# Substitutions in a minibinder against a Lewinellaceae response regulator

The site on this target, a two-component response regulator from Lewinellaceae, posed a problem of mixed chemistry. Proline, leucine and alanine side chains lay between acidic and basic groups, so a binder had to cover nonpolar surface while accommodating charges of both signs. All structures and binding outcomes were computed, not measured.

Target sequence: MTPHRVLLIEDDPLEAALAKRTLRQIDKSIDVVFLRDGAHFLQFYQKNHPVKGISLAIMDLHMPRVDGFGVLQKLQDAGQRAPFPIVMFSSSEDQEEIDQAYSLGASAFVRKPTAPKAYRAAMEHIVNFWLTTNRR

Starting binder, 78 residues: QEEFDFFDYEEFVENNSDEEVQKELKSIRDEARGFYDEMERNGSSPKERYDVEDYFVDQYEELQEAYDEKKKEEEEEQ

A model of the two together, with the target as the first chain:
């Protein structure tokens, strides 16, 4: 079975470290590719287009320079549909932001819990659904 | 040898306000950013980055867990 490769797009170094450690704890075989903001994601995407071998992208919404909306908008403007799900993972509870993410093509919007056990559970749900339950 | 073990987040949250706990959580986050920015400027080995990451995640999770437990206990006493 080929290991899953998951993109992690997160500008806050503590949040990035927590996400990487959590993914490692859930399944050590997951190959996490860390991208420090939306601009780096877009650069990665363009250099590797058509992108292959990516199972899932977990993306923060609020980031400096190019935020999650900006990433989704850039892909839409270029007429490109990522060949992998893009899951927003954000502390936002603003319904207008949730609606906007979906209208721009996000595959899911998952609230980022503050409690460590809930955070792990949320990440487990994302991983289990998109890497195992969901069929492509 | 046990100087870091004397810093007890359970004691900290019991003796400080919710606002003070939130300030400490933010302080951990800000300090982590400072270390990561310094490592990026000067370069660092993968091991150094991993060790710093684990240290700050441990501190943040321990304080957050202690705070959540305190709030849970307060709700149960209502």

Helix 2 of the binder met target D12 through E15, while helix 3 followed the target helix from L14 to R24 and reached T114 and P116. Each mutant was made from, and compared with, the best design so far, termed the reference. Below, residues belong to the binder unless marked as the target's.

## A32Y, Y36L, Y50L and E65Q

For predicted binding, A32Y, Y36L, Y50L and E65Q were together beneficial, and the mutant became the reference. On helix 2, A32 had only grazed target L14, whereas the larger Y32 covered target P13 and L14, and L36 kept the contact with target P13. On helix 3, L50 gave up target R24 and Q65 drew back from target P116.

Elsewhere, Y60 gained a hydrogen bond to target E15 and packing against target L18, while R29 and E40 lost salt bridges to target E15 and R36, respectively. Added nonpolar coverage may have outweighed these losses, but no substitution was isolated.

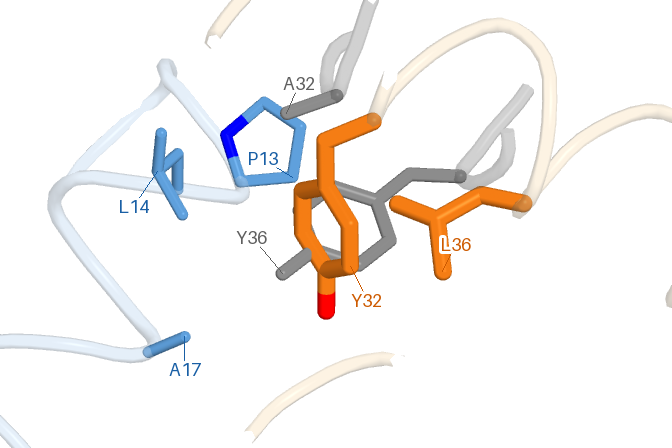
A32Y and Y36L near target P13, L14 and A17, with old side chains gray, new ones orange and target residues blue. Only one of the repeated predictions is pictured each time, with dashes for its possible hydrogen bonds; only those that persist from model to model count as bonds in the text.

## I28R, R29N, D54Q and V57L

The I28R, R29N, D54Q and V57L mutant was a far weaker predicted binder than the reference and could not be placed reliably. R29 and D54 had formed salt bridges with target D12 and R21, which neutral amides cannot do. A charge at position 28, beside target L14, or extra bulk at the closely packed position 57 may also have contributed.

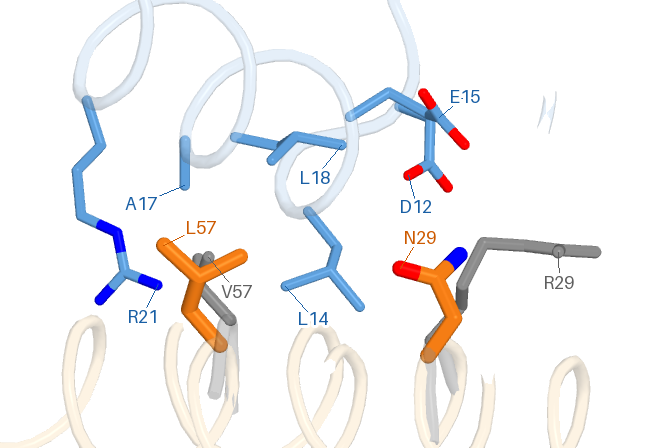
V57L and R29N overlaid on the reference pose, with target D12, L14, E15, A17, L18 and R21.

## F7I

F7I probably left the binder holding the target more tightly, according to the prediction, and was carried forward. Neither side chain at this loop position touched the target consistently, so the contacts did not explain the gain.

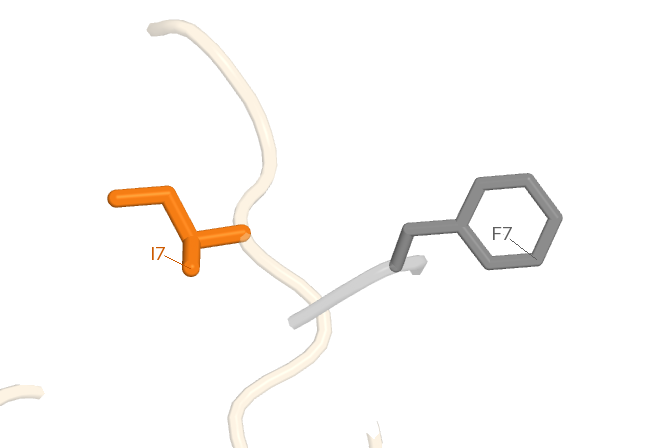
F7I, with the earlier binder overlaid on the new pose and no target residue close enough to draw.

## V57W and Q64Y

With V57W and Q64Y, predicted binding fell sharply, and no dependable pose emerged. On helix 3, V57 had nestled against target A17, L18 and R21, and Q64 against target P116. Tryptophan was plausibly too large for the valine's place, although it was not tested alone.

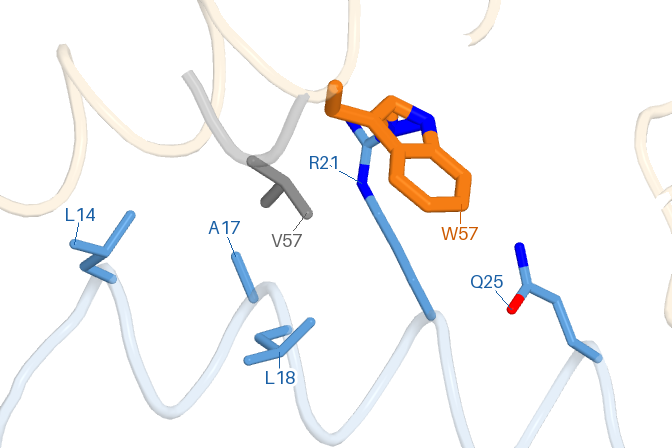
V57W with target L14, A17, L18, R21 and Q25.

## R33K, E53D, E61Q and D68N

Combining R33K, E53D, E61Q and D68N was harmful to modelled binding. K33 kept the salt bridge to target D12, and N68 still touched target A115. The shorter D53, however, lost the bridges to target K20 and R24, and Q61 exchanged its bridge to target R21 for a hydrogen bond. Y60 also lost its hydrogen bond and its contact with target L18, leaving several possible causes.

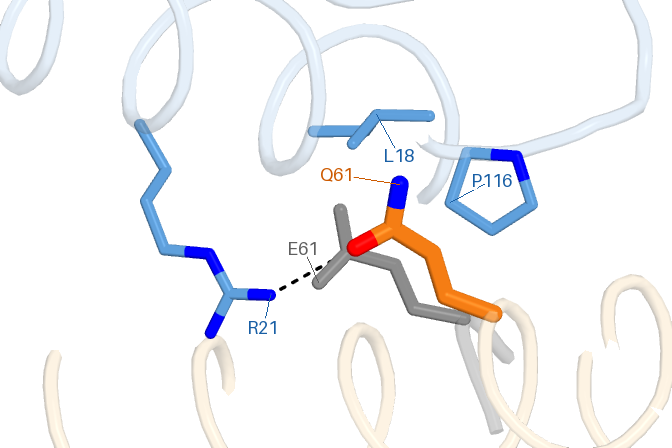
E61Q with target L18, R21 and P116.

## L36Y and Y60N

The L36Y and Y60N mutant was computed to be a much weaker binder, with an uncertain pose. L36Y merely restored the starting residue beside target P13. Y60N was therefore the likelier cause, since it removed a ring that had spanned target L14, E15 and L18.

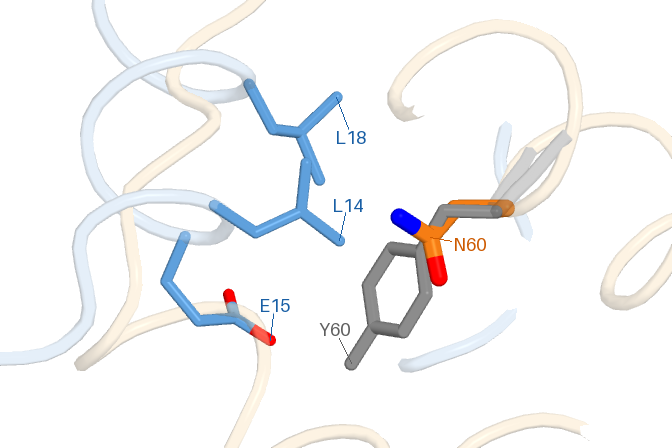
Y60N overlaid on the reference pose, with target L14, E15 and L18.

## V57E

V57E was predicted to leave the binder attached far less tightly. The pose changed, and the glutamate made no lasting target contact. The patch formed by target A17, L18 and R21 apparently needed a nonpolar partner at this position, despite the arginine's positive charge.

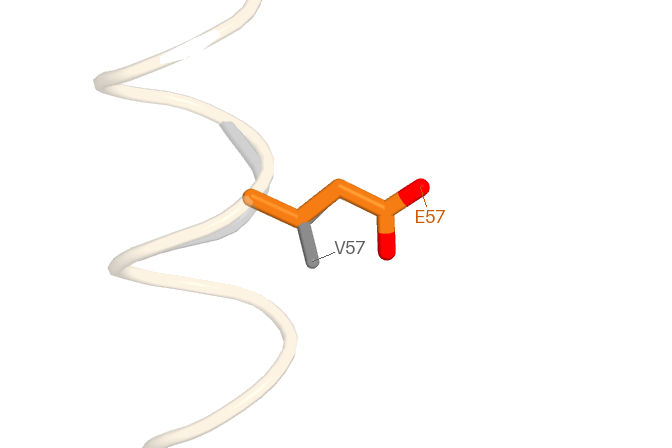
V57E, with the earlier binder overlaid on the new pose and no target residue close enough to draw.

## E61I

With E61I, predicted binding stayed about level, and the reference was kept. On helix 3, isoleucine lost the salt bridge to target R21, retained target L18 and added target P116. The new packing may have offset the lost charge pair.

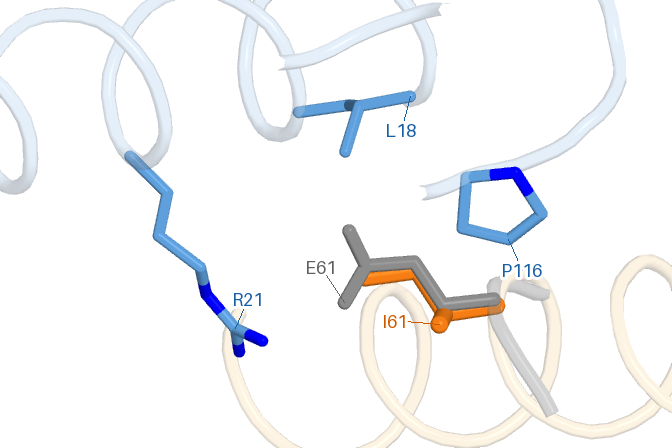
E61I with target L18, R21 and P116.

## Y32F and E61D

For computed binding, Y32F with E61D was very harmful. F32 kept the ring's contacts and added target A17, while the shorter D61 still paired with target R21 but moved from target L18 to P116. Y60 lost its hydrogen bond and its packing on target L18, and Q65 left target P116. Uncovering that leucine may have mattered, though a role for the Y32 hydroxyl was not excluded.

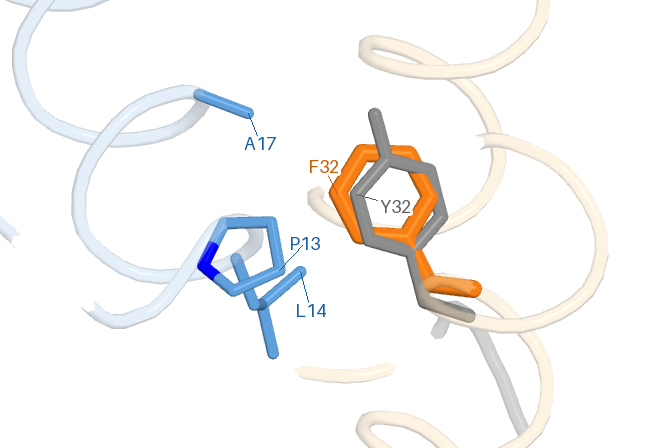
Y32F with target P13, L14 and A17.

## L50E and D68A

The L50E and D68A mutant was a stronger predicted binder and became the reference. Contacts at these helix 3 positions were unchanged: residue 50 had no stable partner, and residue 68 rested on target A115. Alanine may suit that methyl group better than a carboxylate does, but the pair was not separated.

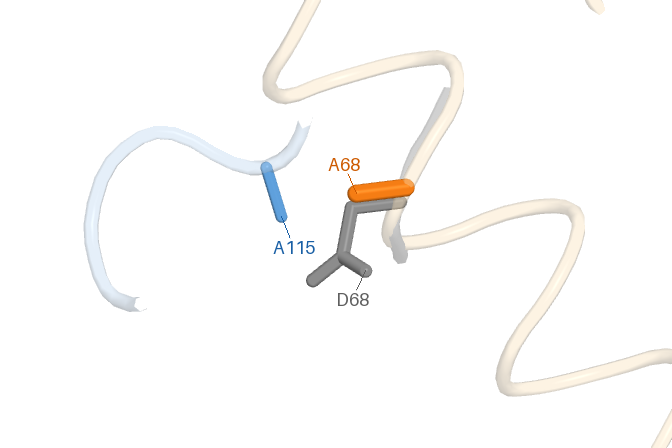
D68A with target A115.

## F56E and Q65D

F56E and Q65D probably left binding much looser, as modelled. Residue 56 still brushed target L14 and residue 65 still met target P116, so the contacts offered no explanation. Added charge near nonpolar surface, or lost aromatic packing within the binder, may have been responsible.

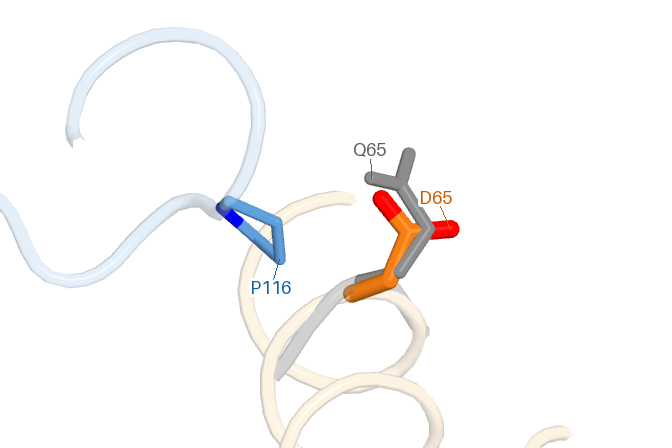
Q65D with target P116.

## R29S, Y32H, E61D and Q65F

With R29S, Y32H, E61D and Q65F, expected binding dropped steeply, and the binder's placement became uncertain. Serine could not replace the R29 salt bridge to target D12, and histidine offered target P13 and L14 a smaller, more polar ring. The two helix 3 substitutions may have added to the loss.

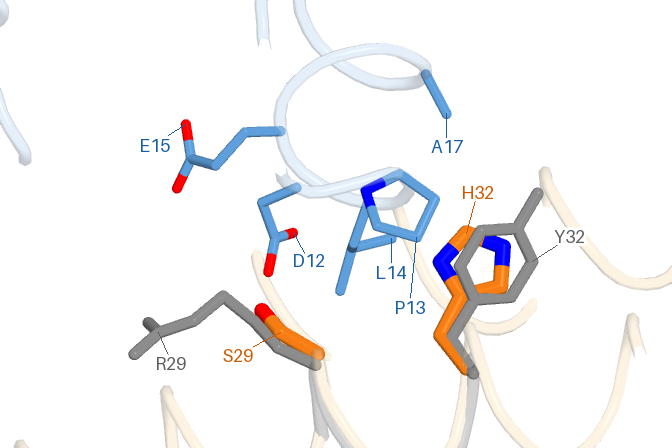
R29S and Y32H overlaid on the reference pose, with target D12, P13, L14, E15 and A17.

## E61L

For predicted binding, E61L was essentially inconsequential, and it was not adopted. Like isoleucine, leucine lay against target L18 and P116 without bridging to target R21, again suggesting that packing could stand in for this charge pair.

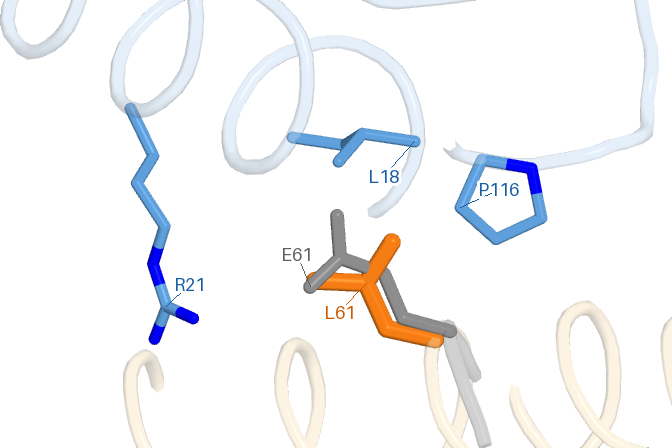
E61L with target L18, R21 and P116.

## R29A, Y32A, R33V and Q64M

The R29A, Y32A, R33V and Q64M mutant was a far weaker binder in the model and lacked a credible pose. Helix 2 lost both arginines that had paired with target D12, along with the ring over target P13 and L14. Any effect of M64 near target P116 could not be distinguished.

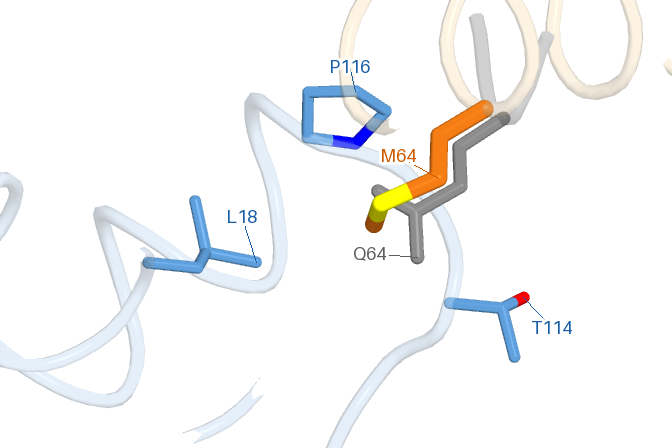
Q64M with target L18, T114 and P116.

## E53Y

E53Y was expected to leave the binder holding the target much less tightly. The tyrosine on helix 3 still touched target A17 and gained a hydrogen bond to its backbone, but the salt bridge to target K20 disappeared. The charge pair seemed worth more than the new bond, although the ring's bulk may also have interfered.

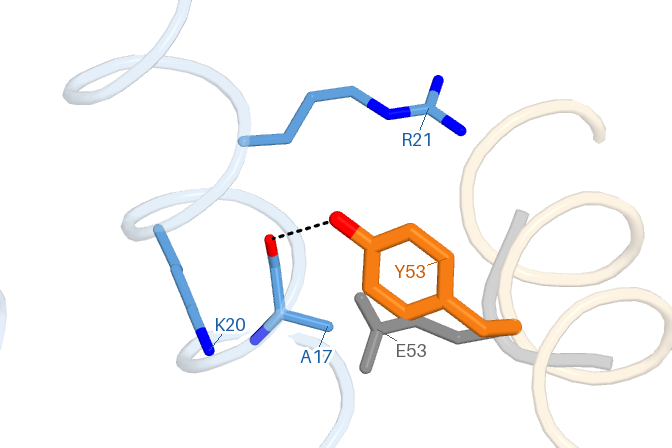
E53Y with target A17, K20 and R21.

## E53Y, F56R, Y60E and Q65R

With E53Y, F56R, Y60E and Q65R, computed binding went far down, and no pose was trustworthy. E53Y had already been damaging alone. In addition, Y60E put an acid where tyrosine had hydrogen-bonded to target E15, plausibly causing repulsion.

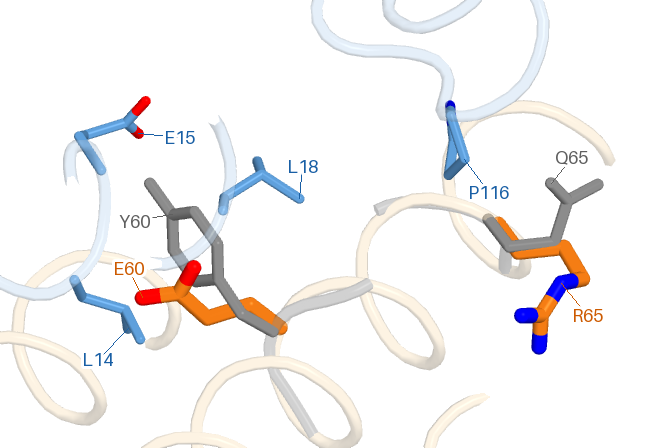
Y60E and Q65R overlaid on the reference pose, with target L14, E15, L18 and P116.

## I28A and Q64E

I28A with Q64E was detrimental to predicted binding. On helix 2, I28 had packed against target L14, which alanine scarcely reached, while E64 kept target P116 and added target T114. Either reduced coverage of the leucine or the new charge could have explained the decline.

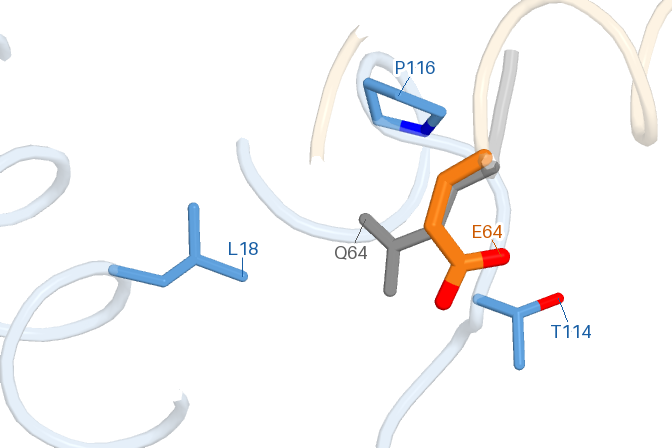
Q64E with target L18, T114 and P116.

## Y32A, F56E, Q64N and Q65R

The Y32A, F56E, Q64N and Q65R mutant was a much weaker predicted binder, with no well-defined pose. Two aromatic rings near target L14 were removed, and both glutamines on target P116 were replaced. Lost nonpolar packing was a plausible cause, but individual effects were unresolved.

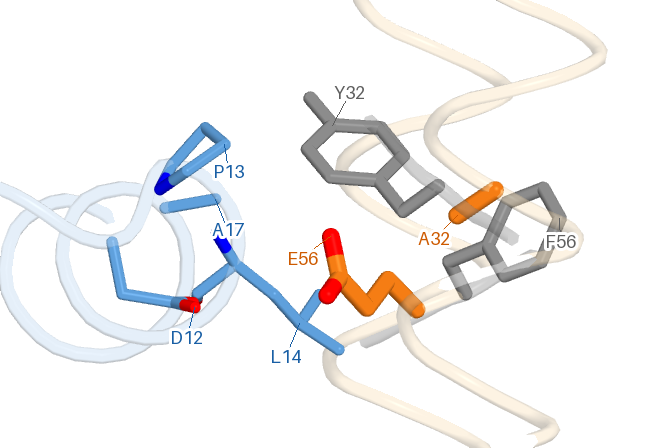
Y32A and F56E overlaid on the reference pose, with target D12, P13, L14 and A17.

## F7I, A32Y, Y36L, Y50E, E65Q and D68A

The best design was the reference established by L50E and D68A. Relative to the start, it carried F7I, A32Y, Y36L, Y50E, E65Q and D68A, and it was predicted to bind far better, through a confidently modelled interface.

Final sequence: QEEFDFIDYEEFVENNSDEEVQKELKSIRDEYRGFLDEMERNGSSPKEREDVEDYFVDQYEELQQAYAEKKKEEEEEQ

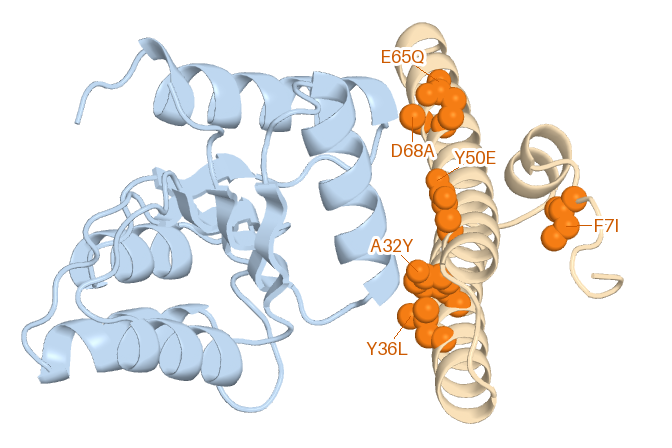
The final complex, with the target pale blue, the binder pale orange and side chains that differ from the start as orange spheres.

Overall, the predictions favored a nonpolar center over target P13, L14, A17 and L18: a compact valine at 57, tyrosines at 32 and 60, and aliphatic residues at 28 and 36. Complementary charges flanked it, with R29 and R33 facing target D12, E53 facing target K20, and D54 and D58 facing target R21. Position 61 accepted glutamate, isoleucine or leucine, all of which reached target L18, while uncharged Q64, Q65 and A68 covered target A115 and P116.

The clearest changes to avoid were an acid at 57 and tyrosine in place of the glutamate at 53. On the less direct evidence of combined substitutions, the predictions also disfavored enlarging residue 57, shortening the acids at 53 or 61, placing a charge at 56, and removing the interface tyrosines or arginines.